The target was a bacterial DUF1064 domain-containing protein.

Target sequence: MIRDRTKYGAVRTDGFASKREAHRYRELRLLERSGVITGLECQVAFELQAPASTGTLATVGRYIADFVYIENGRKVVEDAKGVRTHLYQWKRRHFEIQYGMPITEV

Starting nanobody (VHH) sequence: QVQLVESGGGLVQPGGSLRLSCAASGFTISKGFMIWVRQAPGKGPEWIAYIFDGFTKVRDDSTKGRFTISRDNAKNTLYLQMTSLKPEDTALYYCARLVELSSPFKYRGPGTQVTVSS

Co-folded model of the target and the binder:
């Protein structure tokens, strides 16, 4: 099946791992257009870092957030509800400790 | 033919309470992405609260915990419960169904006036 898509949508849902994420994106776009949220970004990578034996920070992994935006004056890092693997759970803990903010699961 | 009709506004003293209603027809409100917006004279529209699929959010900087959004699916009606009303809450309140990105407030009601005055 061939789908029509915009230049942004040229991702062919590749930037959206599931129909849930694509649906959530449309909801967030409506909120942005109505002025409820600002600065909507998709698939935002956050480096996960730890001190190396040399004392410098080294990247040990990445957490890719489904959506990031501003709501009620606060930054929101959002992960659309899905399968919570053990790897995700470790990355979530690392992210929340390193960045000092929660991941909102929807 | 989507139609939204607000009611429940009026004149109220500071500290009072009102419950606004938004009766929907032409679509099932439980499946709608619904928002309350207010507009005071000489000011731009200000979103107040939204609800979609049981998920709700209320604007916290201006409402400061005094407002609650809800719906009654059996009556196909959206509500905004307002308490501890202040003169700065005076505005035309309307509900809208968020559907079209190019015109997010295209499907809105005519509004109901809330006037808070001592």
């Amino acid at each position: 099946m061939i789908r029509d898509r915009t230049k942004y949508g040229a991702v062919r849902t590749d930037g959206f791992a599931s129909k849930r994420e694509a649906h959530r994106y449309r909801e967030l776009r409506l909120l942005e257009r109505s002025g409820v949220i600002t600065g909507l970004e998709c698939q935002v990578a956050f480096e996960l870092q730890a001190p190396a034996s040399t004392g410098t920070l080294a990247t040990v992994g990445r957490y890719i957030a489904d959506f990031v935006y501003i709501e009620n004056g606060r930054k929101v890092v959002e992960d659309a509800k899905g399968v919570r693997t053990h790897l995700y759970q470790w990355k979530r803990r690392h992210f929340e400790i390193q960045y000092g903010m929660p991941i909102t699961e929807v | 033919q989507v139609q939204l009709v607000e009611s429940g506004g009026g004149l109220v003293q500071p500290g009072g309470s009102l419950r606004l209603s938004c009766a929907a027809s032409g679509f099932t409100i439980s499946k709608g992405f619904m928002i309350w917006v207010r507009q005071a004279p000489g000011k731009g529209p200000e979103w107040i609260a939204y609800i979609f699929d049981g998920f709700t959010k209320v604007r916290d900087d201006s409402t400061k915990g005094r407002f609650t959004i809800s719906r009654d699916n059996a009556k196909n009606t959206l509500y905004l419960q307002m308490t501890s009303l202040k003169p700065e809450d005076t505005a035309l309140y309307y509900c809208a169904r968020l559907v079209e990105l190019s015109s997010p407030f295209k499907y809105r009601g005519p509004g109901t006036q809330v006037t808070v005055s001592s």

No binding was measured; all structures and outcomes described here are computed predictions.

The first round changed the binder's arginine 59 to serine in CDR2 and leucine 101 to tryptophan in CDR3 (numbering runs sequentially along each chain). Arg59 had only grazed target Asn72, while Leu101 lay against target Arg29, Leu30 and Arg33 and made a backbone hydrogen bond to Arg33. The pair was predicted to leave the nanobody far less able to bind, so the starting design remained the template, the best design so far on which new edits were made. No reliable pose emerged. Tryptophan may have been too bulky, but the two edits could not be separated.

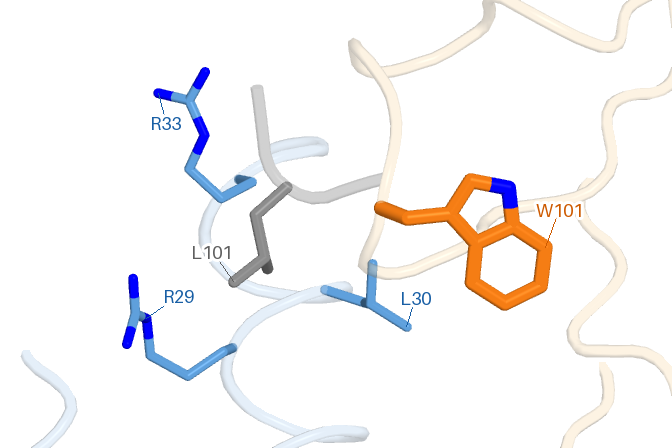
Leucine 101 to tryptophan, overlaid on the earlier pose, with the old side chain gray, the new one orange and target Arg29, Leu30 and Arg33 blue. These views use one predicted model apiece and draw its polar contacts as dashes; the text counts only contacts that most of the models share.

Round two changed phenylalanine 33 to tryptophan in CDR1, where the ring had rested on Glu27, Leu30 and Leu31 of a target helix. The edit was worth a look because it severely impaired predicted binding. The variant could not be placed with confidence, which suggested that being aromatic was not enough and the ring's shape mattered.

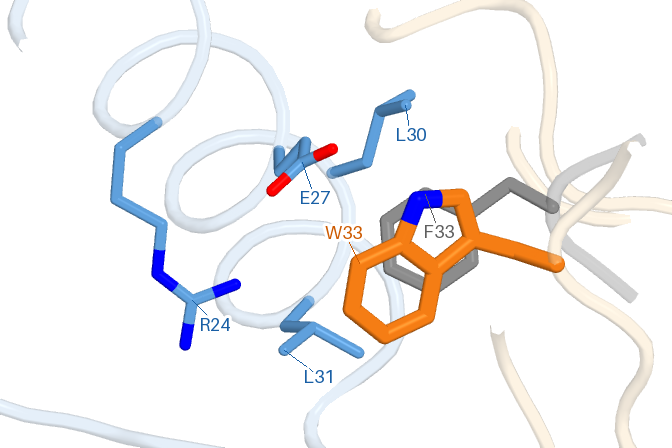
Phenylalanine 33 to tryptophan, with target Arg24, Glu27, Leu30 and Leu31.

Next came lysine 57 to tyrosine in CDR2. The lysine had leaned on target Glu71 and formed a salt bridge with it. This variant was expected to lose a great deal of affinity. Its pose was uncertain, but removing the positive partner of an acidic residue was a plausible cause.

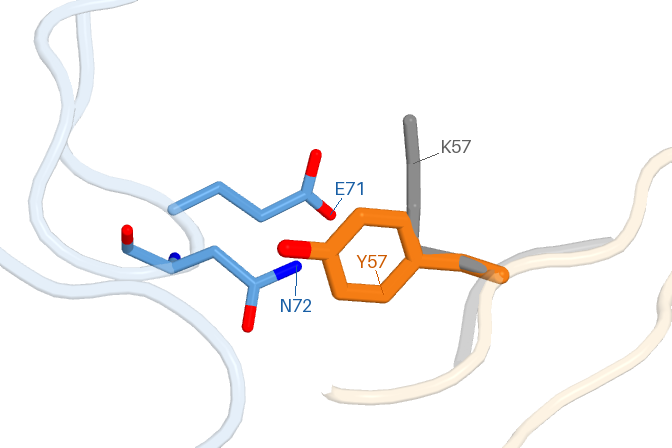
Lysine 57 to tyrosine, overlaid on the earlier pose, with target Glu71 and Asn72.

Round four changed proline 104 to glutamine in CDR3, where the proline had sat against target Arg33 and Ser34. Modelled engagement with the target faded sharply, leaving no dependable pose. Proline restricts the backbone, so a flexible glutamine may have cost both the contact and the shape of the loop.

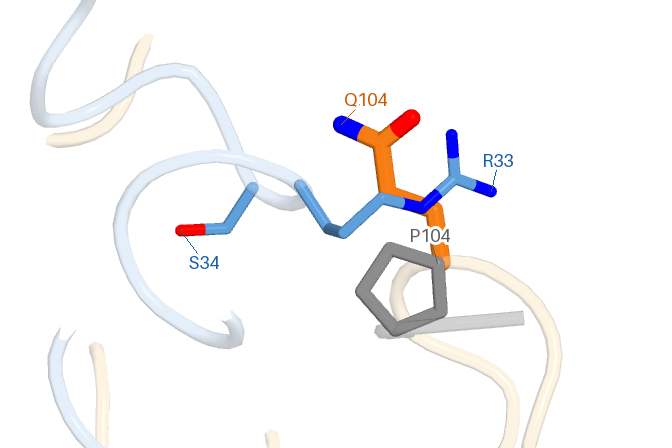
Proline 104 to glutamine, overlaid on the earlier pose, with target Arg33 and Ser34.

Round five combined phenylalanine 52 to isoleucine in CDR2 with valine 99 to glycine in CDR3. Phe52 had pressed against target Glu27, and Val99 had just brushed target Leu30. By prediction, the variant bound far worse. It had no convincing pose, and although glycine might have loosened CDR3, this round alone could not assign the blame.

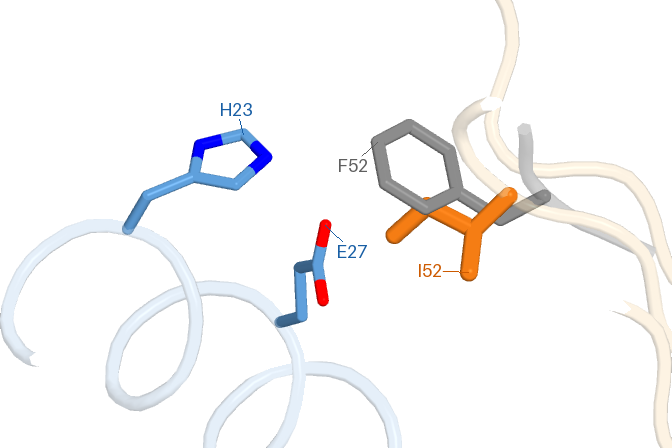
Phenylalanine 52 to isoleucine, with target His23 and Glu27.

Round six changed phenylalanine 55 to arginine, at a CDR2 position with no consistent target contact. The variant was predicted to associate more readily than the template, and replaced it. Arg55 formed a salt bridge with target Glu27, and binder Val99 gained a backbone hydrogen bond to target Arg26. The new charge also came close to the positive target Arg24, but the gains apparently outweighed that repulsion.

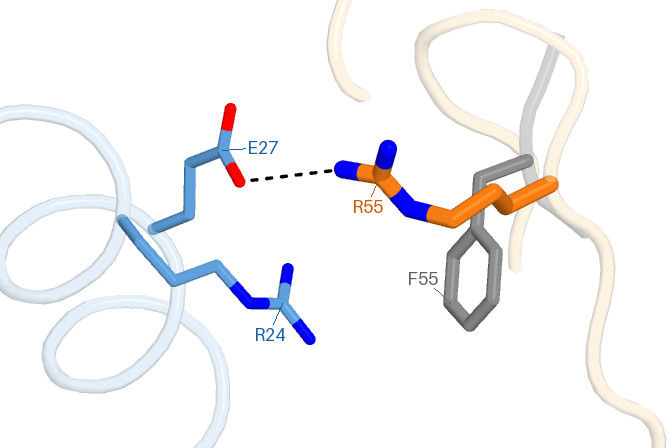
Phenylalanine 55 to arginine, with target Arg24 and Glu27.

With Arg55 in place, round seven changed phenylalanine 52 to asparagine, removing the ring that lay on target Glu27. The edit was predicted to leave the nanobody better able to bind, and it was carried forward. Asn52 hydrogen-bonded to that glutamate. A smaller side chain probably fitted beside the carboxylate more comfortably than a large ring, and the hydrogen bond may have helped.

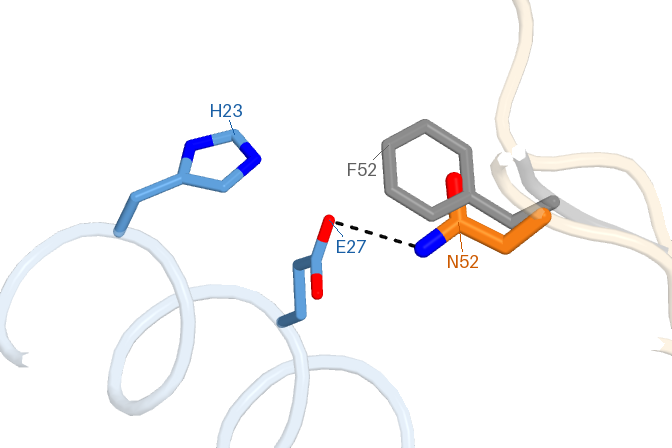
Phenylalanine 52 to asparagine, with target His23 and Glu27.

Round eight made two CDR3 edits, leucine 98 to lysine and phenylalanine 105 to histidine. In the template, Leu98 touched target Leu30 and Phe105 touched target Ser34. The pair deserved attention because it greatly weakened computed binding. No trustworthy pose remained. Both edits made hydrophobic contact residues more polar, and either could have done the damage.

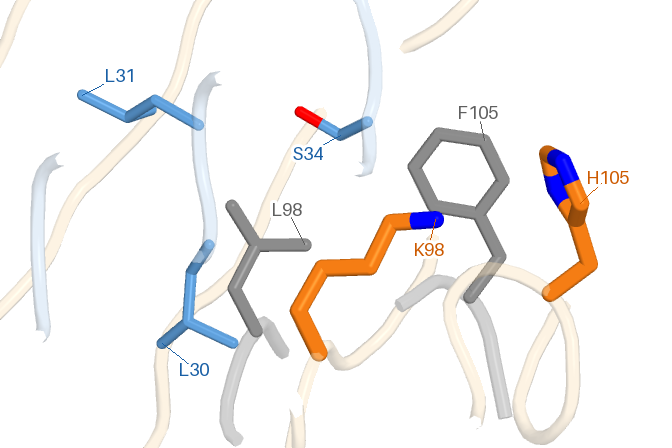
Leucine 98 to lysine and phenylalanine 105 to histidine, with target Leu30, Leu31 and Ser34.

Round nine changed tyrosine 50 to phenylalanine in CDR2. The tyrosine had nestled against target Leu31 and Val36 while hydrogen-bonding to target Glu71. The variant was expected to lose affinity. Phe50 kept both hydrophobic contacts but lacked the hydrogen bond. Since the two residues differ only by a hydroxyl, that bond likely made a useful contribution.

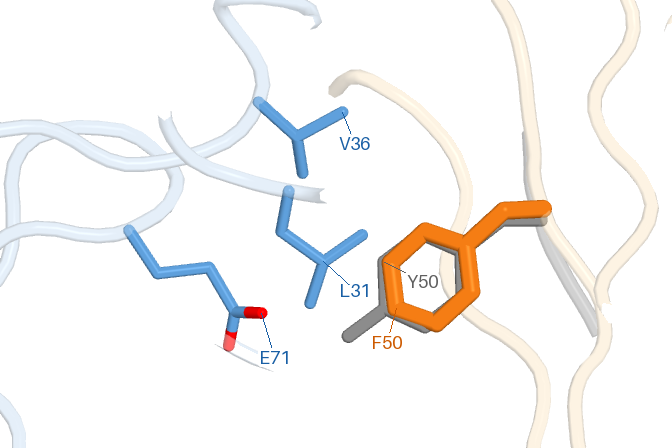
Tyrosine 50 to phenylalanine, with target Leu31, Val36 and Glu71.

Round ten changed tyrosine 50 to histidine, with the same contacts at stake. Predicted engagement faded here too. His50 touched target Leu31 but reached neither Val36 nor Glu71. Elsewhere, binder Asp53 gained a hydrogen bond to target His23, and binder Val58 lost its backbone hydrogen bond to target Asn72. The smaller, more polar ring seemed unable to span the site as tyrosine had.

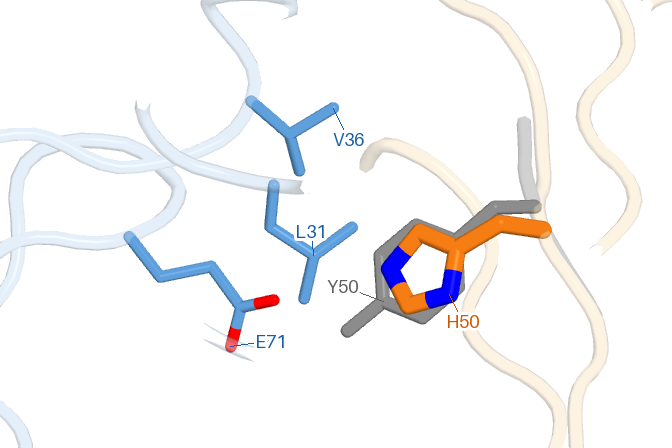
Tyrosine 50 to histidine, with target Leu31, Val36 and Glu71.

Round eleven paired arginine 55 to isoleucine with leucine 98 to isoleucine. In this template Arg55 sat near target Arg24, without its earlier salt bridge, and Leu98 rested on target Leu30. The variant bound far worse in the prediction and found no reliable pose. Losing the charge or moving the branch point of side chain 98 could each have been responsible.

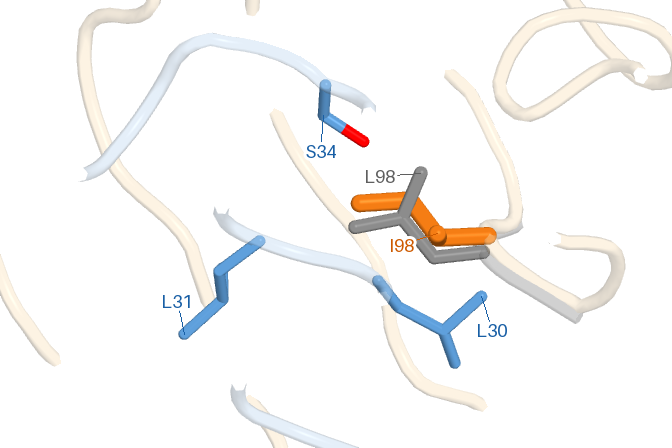
Leucine 98 to isoleucine, with target Leu30, Leu31 and Ser34.

Round twelve tested valine 99 to glycine alone, now that Val99 had a backbone hydrogen bond to target Arg26. The variant was computed to associate far less readily than the template. Gly99 lost that bond and merely skimmed target Leu30, and the bond from binder Val58 to target Asn72 also disappeared. Glycine can make the same backbone bonds, so the branched side chain had probably been holding the loop in position.

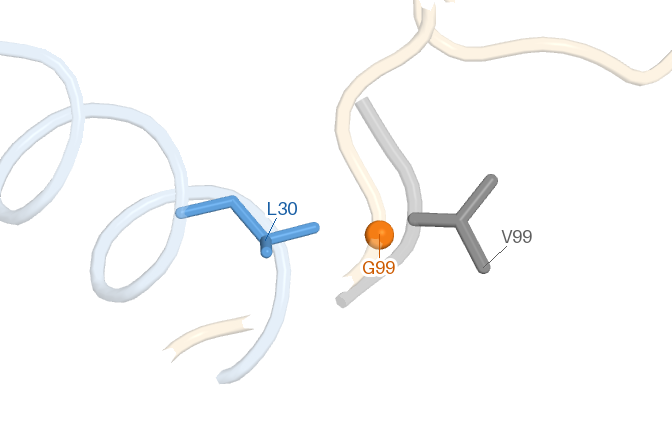
Valine 99 to glycine, with target Leu30.

Round thirteen combined tyrosine 50 to isoleucine with leucine 98 to arginine. Tyr50 had contacted target Leu31, Val36 and Glu71, and Leu98 had contacted target Leu30. The edits were predicted to leave the nanobody much less able to bind, with no credible pose. One removed a ring and its hydroxyl, and the other put a charge at a hydrophobic contact, so both were suspects.

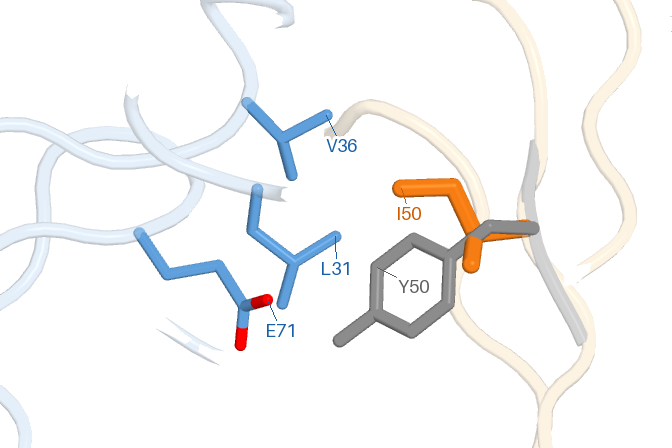
Tyrosine 50 to isoleucine, overlaid on the earlier pose, with target Leu31, Val36 and Glu71.

Round fourteen changed tyrosine 50 to alanine, trimming the side chain that reached target Leu31, Val36 and Glu71. The edit was instructive because it badly impaired modelled binding. The nanobody could no longer be placed confidently. Beside the milder losses with phenylalanine and histidine, this suggested that the ring supplied much of the position's value.

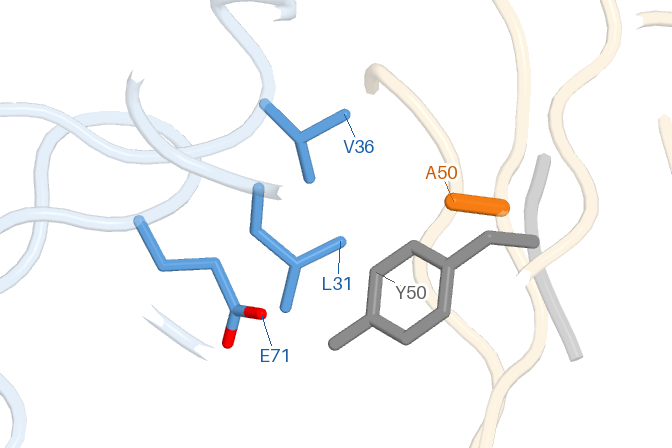
Tyrosine 50 to alanine, with target Leu31, Val36 and Glu71.

Round fifteen changed leucine 101 to tyrosine. The leucine had lain on target Arg29 and Leu30, with a backbone hydrogen bond to target Arg33. Predicted engagement fell steeply. Tyr101 kept only a glancing contact with that last residue. Binder Val58 and Asp60 lost their backbone bonds to target Asn72, although Asp60 gained a different hydrogen bond to it and binder Asp53 gained one to target His23. The ring probably did not fit and shifted the binder, consistent with the earlier tryptophan variant.

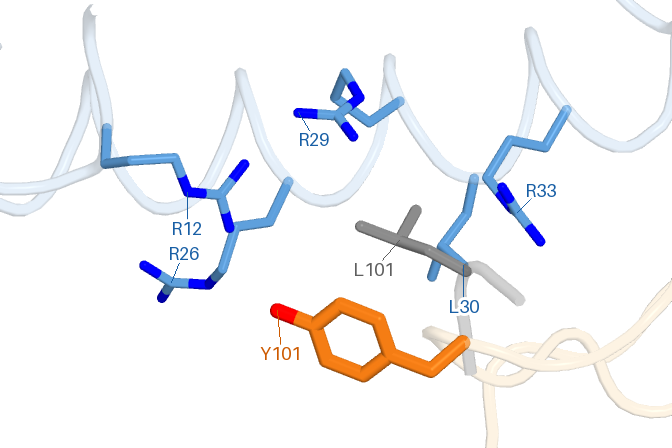
Leucine 101 to tyrosine, with target Arg26, Arg29, Leu30 and Arg33.

Round sixteen changed phenylalanine 105 to serine, removing the ring that met target Ser34. The variant was expected to give up much of the template's affinity. Ser105 made no lasting contact, binder Lys57 stopped leaning on target Glu71, and both backbone bonds to target Asn72 went. New hydrogen bonds, from binder Asp53 to target His23 and from the backbone of binder Glu100 to target Arg33, did not compensate. Such scattered changes suggested that Phe105 helped orient the whole interface.

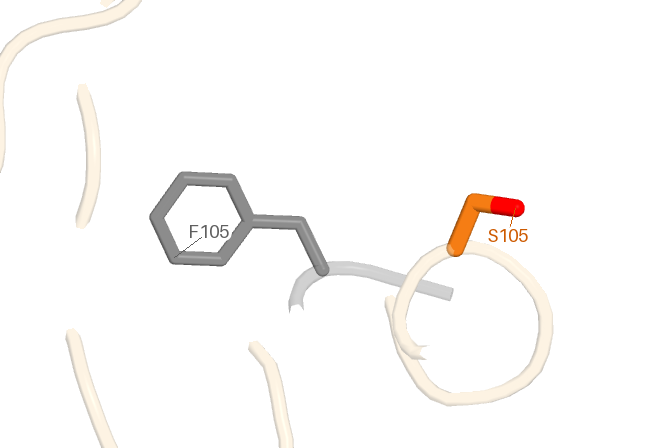
Phenylalanine 105 to serine, with the old binder overlaid on the new pose and no target residue near enough to draw.

Round seventeen paired asparagine 52 to valine with valine 99 to isoleucine. Asn52 had hydrogen-bonded to target Glu27, and Val99 had made its backbone bond to target Arg26. By prediction the variant bound better, and it became the template. Val52 rested against target Glu27, Ile99 kept the backbone bond, and binder Arg55 gained contact with target Val106. Compactness may have mattered more than hydrogen bonding at position 52, or isoleucine may have steadied CDR3, but neither edit was tested alone.

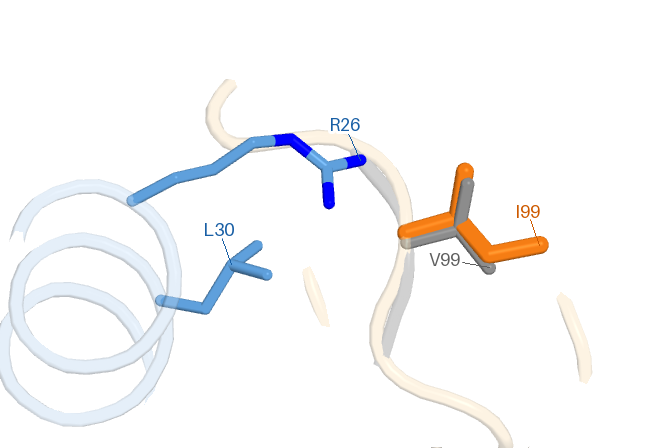
Valine 99 to isoleucine, with target Arg26 and Leu30.

Round eighteen combined valine 52 to histidine with phenylalanine 105 to arginine, replacing residues that touched target Glu27 and Ser34, respectively. The variant was predicted to associate far less readily. His52 touched and hydrogen-bonded to target Glu27, but Arg105 found no stable partner. The binder's Tyr50, Arg55 and Val58 respectively lost the hydrogen bond to target Glu71, the contact with target Val106 and the backbone bond to target Asn72, while other contacts formed with target His23, Ser34 and Asn72. The serine result made the loss of Phe105 a likely cause, without clearing histidine.

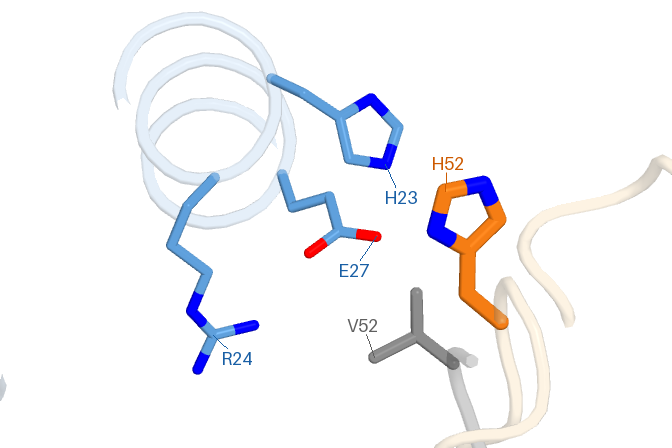
Valine 52 to histidine, with target His23, Arg24 and Glu27.

Round nineteen changed phenylalanine 33 to asparagine, removing the ring that covered target Glu27, Leu30 and Leu31. The edit was computed to leave the nanobody far less able to bind. Asn33 scarcely reached target Leu30, while binder Val52 picked up target Leu31 and binder Asp53 met target Glu27. A small polar residue probably could not cover the two leucines. Together with the tryptophan result, this pointed to a site sized for phenylalanine.

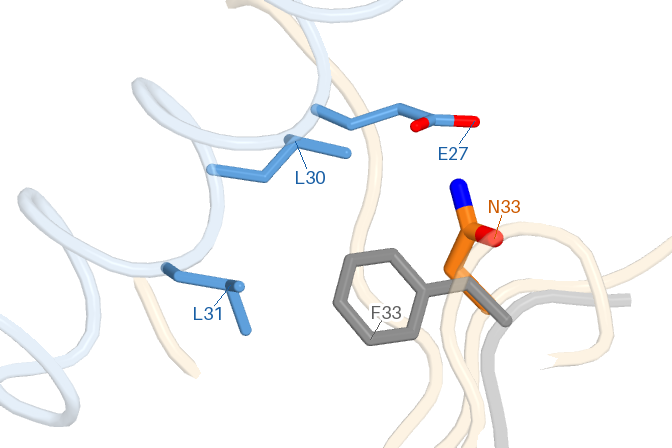
Phenylalanine 33 to asparagine, with target Glu27, Leu30 and Leu31.

The best design in the series was the template from round seventeen, which had a confidently modelled interface and was predicted to bind far better than the start. Its net edits were phenylalanine 52 to valine, phenylalanine 55 to arginine and valine 99 to isoleucine.

Final sequence: QVQLVESGGGLVQPGGSLRLSCAASGFTISKGFMIWVRQAPGKGPEWIAYIVDGRTKVRDDSTKGRFTISRDNAKNTLYLQMTSLKPEDTALYYCARLIELSSPFKYRGPGTQVTVSS

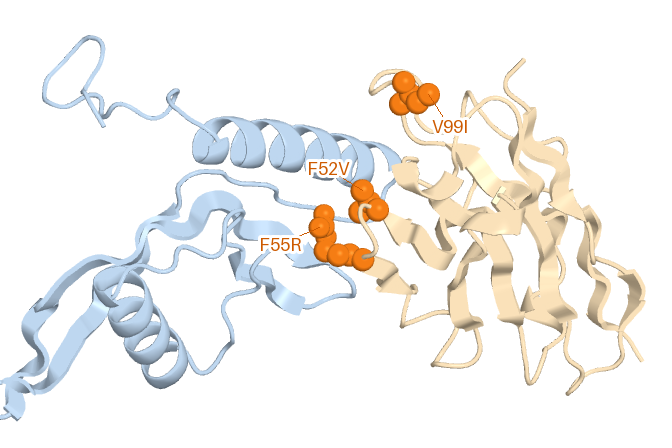
The whole final complex, with the target pale blue, the binder pale orange and the side chains that differ from the start as orange spheres.

Overall, the predictions favored closely fitted hydrophobic side chains over target Leu30, Leu31 and Val36. On the binder, that meant phenylalanine at 33, leucine at 101 and tyrosine at 50, whose hydroxyl also reached target Glu71. Binder Leu98 and Trp47 joined this patch, though the first was only edited in pairs and the second never. CDR3 did best with Pro104 and Phe105 against target Ser34, and with a branched residue at 99 whose backbone bonded to target Arg26.

Around that patch, the predictions favored positive partners for the target's acids, with binder Lys57 at target Glu71 and binder Arg55 at target Glu27, and a compact valine or asparagine at binder position 52. The best design also kept backbone bonds from its Val58 and Asp60 to target Asn72, and a salt bridge from its Asp60 to target Arg74. The binder edits to avoid, by these predictions, were larger rings at 33 or 101, loss of the ring at 33, 50 or 105, loss of the hydroxyl at 50, tyrosine in place of Lys57, and flexible replacements at 99 or 104.